Mutating a nanobody against a Flavobacterium antibiotic biosynthesis monooxygenase

The target is antibiotic biosynthesis monooxygenase from Flavobacterium: MNVNLTAIIKSHPGKEDALKQILFELVKGSRTEEACLQYDLHQVADEPNIFIFHEIWRSAAELEAHGQTPHIVKFIKDSETILLEPVKVYITNKIA

The starting nanobody, numbered sequentially, is: QVQLQESGGGLVQPGGSLRLSCAASGSIFLFNLLGWYRQDPGKGRELVALIDSDGSTNYAGSVKGRFTISRDNAKNTVYLEMSSLKPEDTAVYYCNASLEHGDYLIFSFWGQGTQVTVSS

Folding the sequences together gives this model.
Amino acid sequence: MNVNLTAIIKSHPGKEDALKQILFELVKGSRTEEACLQYDLHQVADEPNIFIFHEIWRSAAELEAHGQTPHIVKFIKDSETILLEPVKVYITNKIA
Amino acid sequence: QVQLQESGGGLVQPGGSLRLSCAASGSIFLFNLLGWYRQDPGKGRELVALIDSDGSTNYAGSVKGRFTISRDNAKNTVYLEMSSLKPEDTAVYYCNASLEHGDYLIFSFWGQGTQVTVSS
Repeated sequence: MNVNLTAIIKSHPGKEDALKQILFELVKGSRTEEACLQYDLHQVADEPNIFIFHEIWRSAAELEAHGQTPHIVKFIKDSETILLEPVKVYITNKIA
Repeated sequence: QVQLQESGGGLVQPGGSLRLSCAASGSIFLFNLLGWYRQDPGKGRELVALIDSDGSTNYAGSVKGRFTISRDNAKNTVYLEMSSLKPEDTAVYYCNASLEHGDYLIFSFWGQGTQVTVSS
């Protein structure tokens, strides 16, 4: 069944524009995947170094495959000095 | 590819010690689970040791008390200290870095492996 995923990504202060560009490329790549049903990127209005993804994937196996894609590998490499903390991931159930 | 490079393998006598290192080409910040696995010819990979982001560790029963996993976030490196080595520890040892939440695997990357041979 579909997998709902929320991810929270924080840059060091002052690195938010660099992270944003990295995440734009990640969005482009991720949206080419057939299994990517939703891939929406939000920036927190009063904390601009914080970014939130709302994602829907067709299956758990295809989410795993997404984690092996060139655009994920590029995100990992490009972000290595930019992130303030580890990416927070939540697998969720839509309840309303 | 995210590159994980193992080193420190080799030939050692029973009762000996080795230290394996796994250097990541990127920040290990992105991974909440770092681990060592090993594989005998003709078998699947089996867990040896895990360390999570808060430093909690888990070991296979066959290595508990003899092996120690640790991490150095500043050097993007995970280690496996192996002591009291036995011929049964002979295997290719693989480093893994993953991001998991519940039963879901988000990222998972493997090293190329390093051979450990314990024989007299």

All structures and effects described here are computed rather than measured by experiment.

Where Y104->F and F109->M are made in CDR3, predicted affinity slips below that of the starting nanobody, which stays the template, the best design so far. The binder's Y104 rests against target V3, A60 and I91, and its F109 against target V73 and I76. The mutant has no reliable pose, so either the lost hydroxyl at 104 or the lost ring at 109 could be responsible.

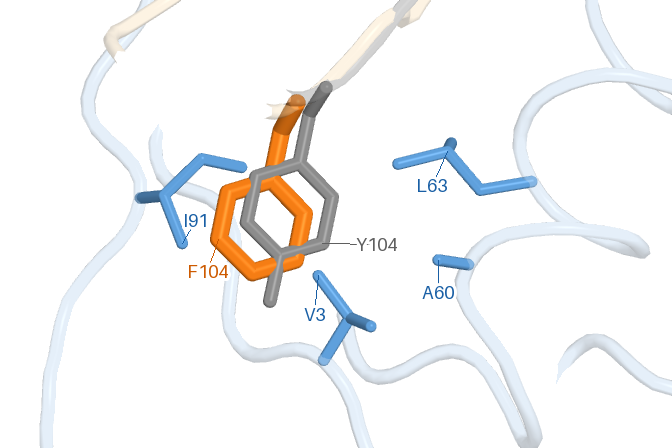
Y104->F beside target V3, A60, L63 and I91, with the old side chain gray, the new one orange and the target blue. In every panel, a dashed line is a polar contact in that particular model; the description keeps to bonds found in a majority of the models.

With L99->E and H101->L, predicted affinity is greatly diminished versus the template. The binder's L99 grazes target V87 and V89, while its H101 hydrogen-bonds to the backbone of target V89 and I91. The mutant cannot be placed with confidence. Leucine cannot make those bonds, and a charge beside two valines may be costly.

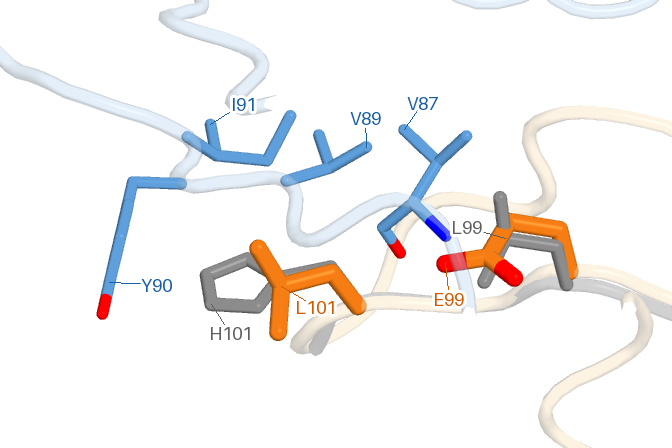
L99->E and H101->L near target V87, V89, Y90 and I91.

In modelled binding, L99->Y and H101->F leave the binder on par with the template, which is kept. F101 still lies against target V89, Y90 and I91 but loses the hydrogen bonds. Y99 packs against target V87 and V89 and bonds to their backbone, so gain and loss may cancel.

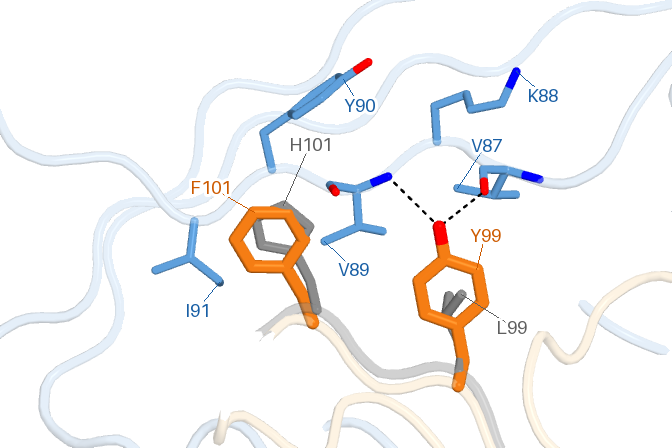
L99->Y and H101->F along target V87 to I91.

The F31->Y, L105->N mutant's engagement with the target is predicted to fade. In the template, F31 of CDR1 touches target I76 and L105 leans on target E64. Both replacements are more polar, which might weaken packing, but no trustworthy pose shows this.

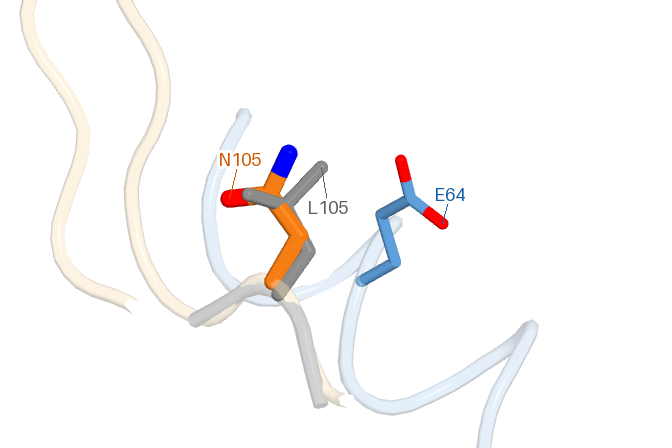
L105->N beside target E64.

With L99->R and F109->L, the modelled complex seems more loosely bound, and its geometry is uncertain. Arginine would bring a charge near target V87 and V89, while leucine offers target V73 and I76 less surface than the ring it replaces. Either could account for the decline.

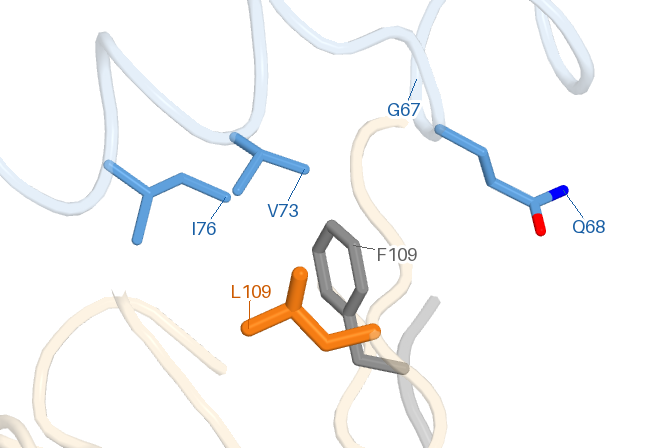
F109->L near target G67, Q68, V73 and I76.

Where Y104->R and F107->D are made, predicted affinity falls steeply, and no dependable pose emerges. The template's Y104 covers target V3, A60 and I91, and its F107 covers target I72 and I76. Charged groups probably suit these nonpolar patches poorly, since burying them strips away water without supplying a partner.

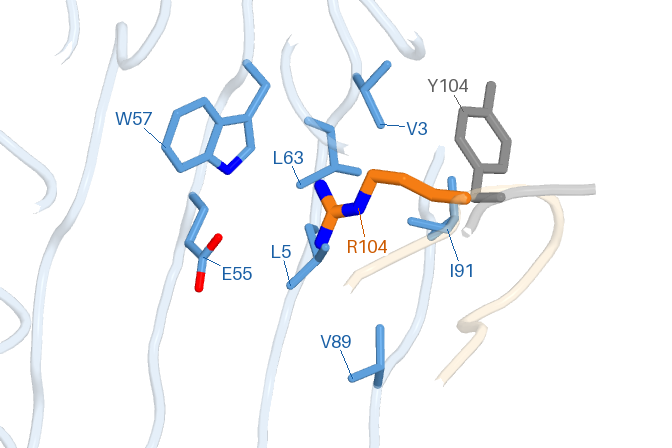
Y104->R, laid onto the template's pose, near target V3, L5, E55, W57 and I91.

After L30->I and I106->H, expected affinity is much diminished. The template's L30 contacts target I76 and L83, and its I106 contacts target V89. Altered branching at 30 or a polar ring at 106 might spoil the fit, but the mutant's placement is too uncertain to tell.

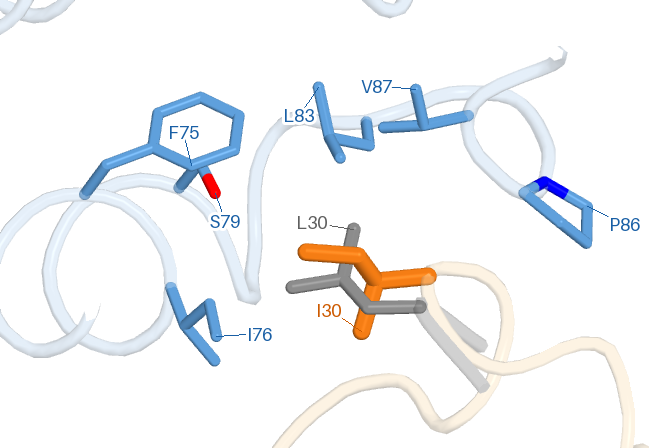
L30->I near target F75, I76, L83 and V87.

In predicted binding, S27->R and F31->W put the binder about level with the template, which again stays. Packing of S27 against target E80 gives way to a backbone hydrogen bond from R27, and the ring at 31 moves from target I76 to L83, E85 and P86. The binder shifts, its I28 and F29 meeting target I76 as its V2 and L30 leave it, apparently an even trade.

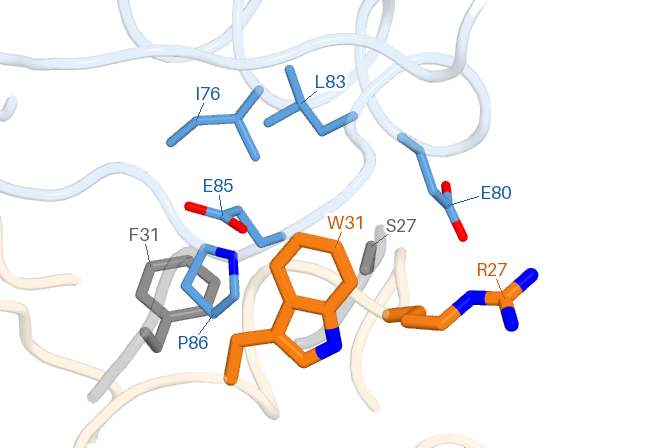
S27->R and F31->W near target I76, E80, L83, E85 and P86.

The I106->S, F109->Y mutant's computed engagement fades sharply, leaving no convincing pose. Serine removes most of the hydrocarbon that meets target V89, and tyrosine adds a hydroxyl near target V73 and I76. Added polarity at either site is a plausible cause.

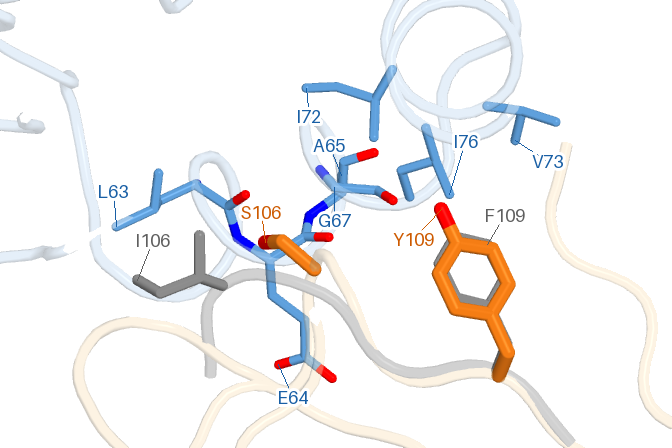
I106->S and F109->Y, laid onto the template's pose, near target L63, G67, V73 and I76.

With H101->L and L105->H, the modelled complex seems far more tightly bound, and this mutant becomes the template. L101 gives up histidine's hydrogen bonds but packs against target V89 and I91, a natural match for leucine. H105 only brushes target E64, where L105 had packed. Elsewhere, the binder's S27 gains a backbone hydrogen bond with target I76 and contact with S79, and its L30 reaches target V87, though its I106 leaves target V89. Neither mutation can be credited alone, but the result suggests that L99->E drove the earlier loss seen alongside H101->L.

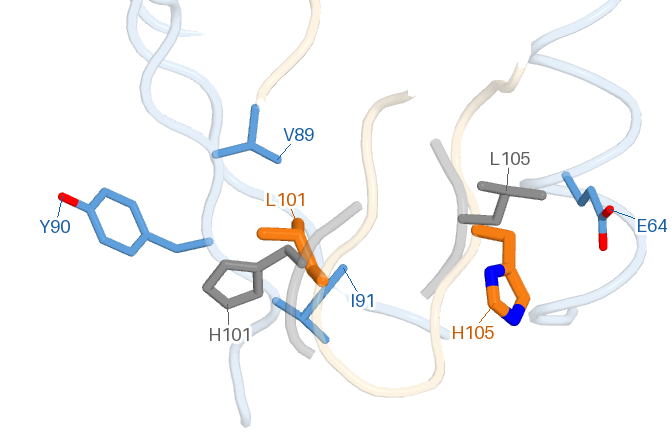
H101->L and L105->H near target E64, V89, Y90 and I91.

Where F29->R and the reversion L101->H are made, predicted affinity drops a long way. The template's F29 spreads across the target loop from L83 to P86 and pairs its backbone with target V87, whereas R29 makes only a hydrogen bond to the backbone of target L84. H101 lies against target V89, Y90 and I91 without regaining its original bonds. Lost loop packing probably matters, although the reversion may contribute.

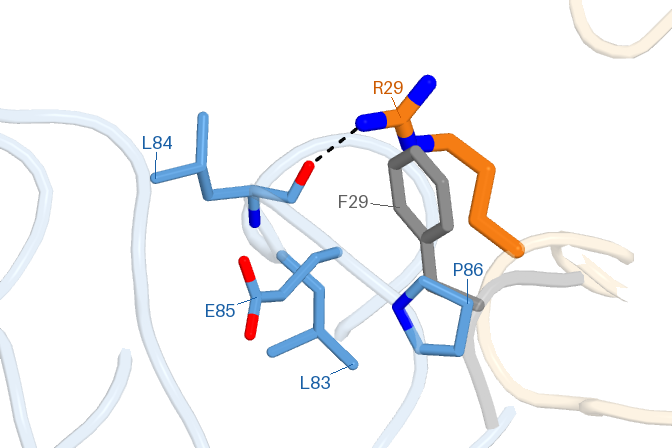
F29->R beside target L83, L84, E85 and P86.

With L30->V and L99->V, predicted affinity is improved, and both mutations join the template. V30 keeps leucine's contacts with target F75 and I76 but lets go of L83 and V87. V99 makes no lasting contact, whereas L99 touched target V89. The binder's Q1 also loses its hydrogen bond to target K77, and its F107 leaves target I76. These losses do not explain the gain.

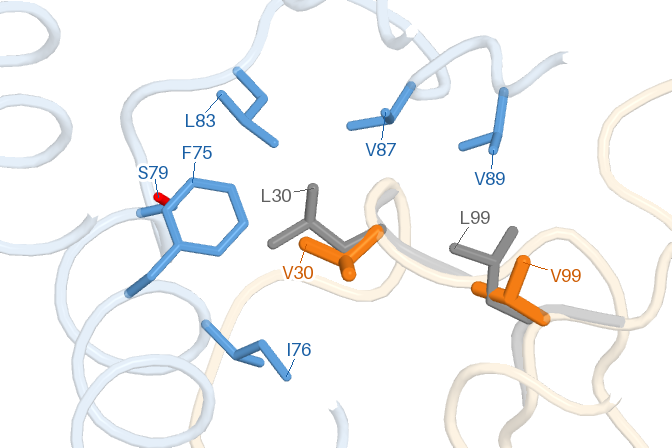
L30->V and L99->V near target F75, I76, L83, V87 and V89.

In modelled binding, V30->T and S108->T make the binder far inferior to the template. T108 preserves the backbone hydrogen bond to target Q68, but T30 leaves target F75 and I76 and merely skims P86. The binder shifts, and its S27 loses the backbone bond with target I76. Threonine resembles valine in shape, so its hydroxyl at the nonpolar site of residue 30 is the likelier cause.

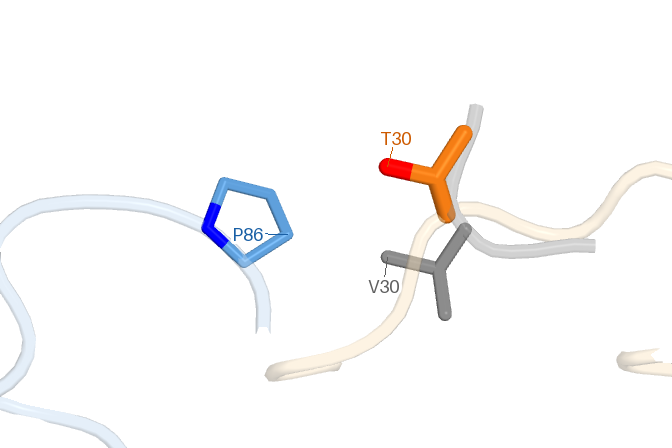
V30->T near target P86, with the template laid onto the new pose.

The L101->F, I106->T mutant's engagement is expected to fade markedly. The template's L101 meets target V89 and I91, and its I106 now rests on target L63. The mutant has no credible pose. Phenylalanine at 101 was tolerated earlier, albeit alongside Y99, so suspicion leans toward the polar threonine.

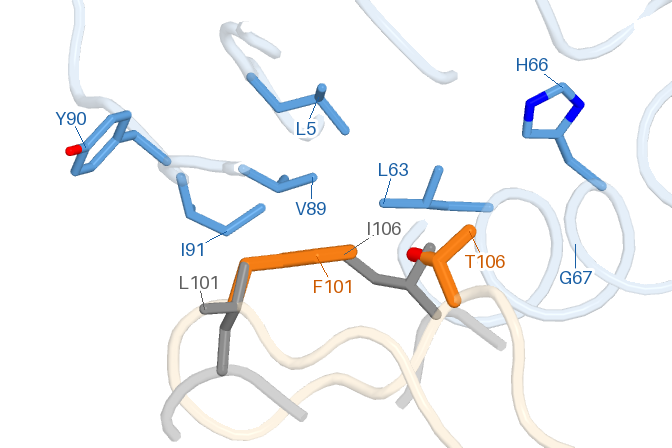
L101->F and I106->T near target L5, L63, V89 and I91.

With G26->Y and F29->Y, the predicted complex seems much more loosely bound, and its arrangement is unresolved. The template's G26 lies just within reach of target I76, K77 and E80. A bulky residue there might crowd the helix or restrict CDR1, while a hydroxyl at 29 might disturb packing against target L83 to P86.

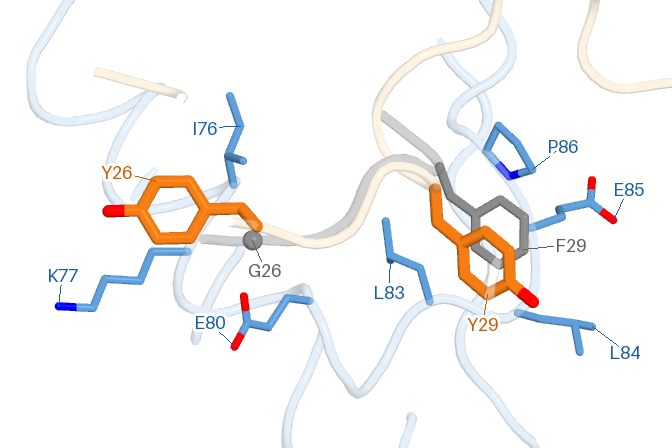
G26->Y and F29->Y near target I76, K77, E80 and L83 to P86.

Where F31->I and F109->N are made, predicted affinity plunges and the template stands. Both original rings touch target I76, and F109 also meets target Q68. Removing them plausibly uncovers this helix, though the mutant offers no reliable pose to confirm it.

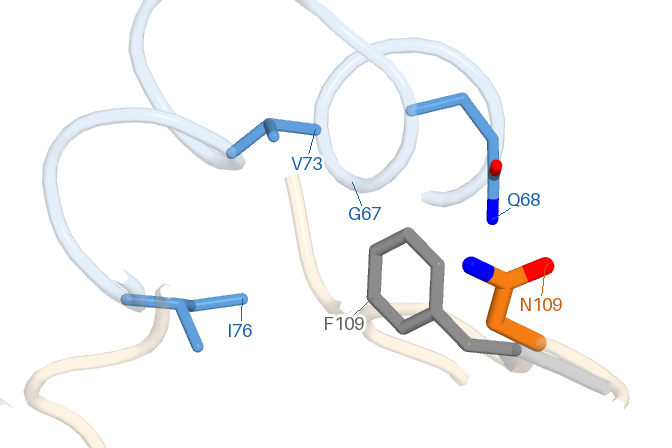
F109->N, laid onto the template's pose, near target G67, Q68, V73 and I76.

The best design overall carries L30->V, L99->V, H101->L and L105->H: QVQLQESGGGLVQPGGSLRLSCAASGSIFVFNLLGWYRQDPGKGRELVALIDSDGSTNYAGSVKGRFTISRDNAKNTVYLEMSSLKPEDTAVYYCNASVELGDYHIFSFWGQGTQVTVSS

It is predicted to bind far better than the starting nanobody, with moderate confidence in the modelled interface.

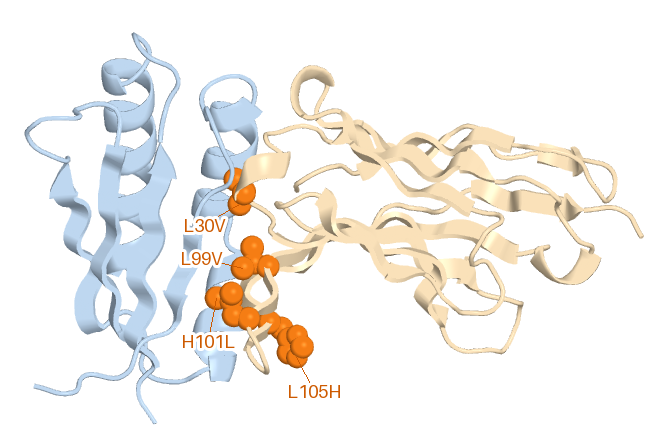
The final complex, with the target pale blue, the binder pale orange and the side chains that differ from the start as orange spheres.

The predictions favor a binder that covers this target's nonpolar surfaces, although paired mutations make each position's preference an inference. Around target I72, F75 and I76, that means a small hydrophobic residue at binder position 30 and aromatic rings at 31, 107 and 109. The binder's F29 covers the target loop from L83 to P86, its L101 and Y104 cover target V3, V89 and I91, and its I106 meets target L63. Backbone hydrogen bonds from the binder's S27, F29 and S108 complete the fit, while its positions 99 and 105 seem to need little direct contact. The predictions disfavor charges at binder positions 29, 99, 104 and 107, polar side chains at 30, 106 and 109, and possibly bulk at 26.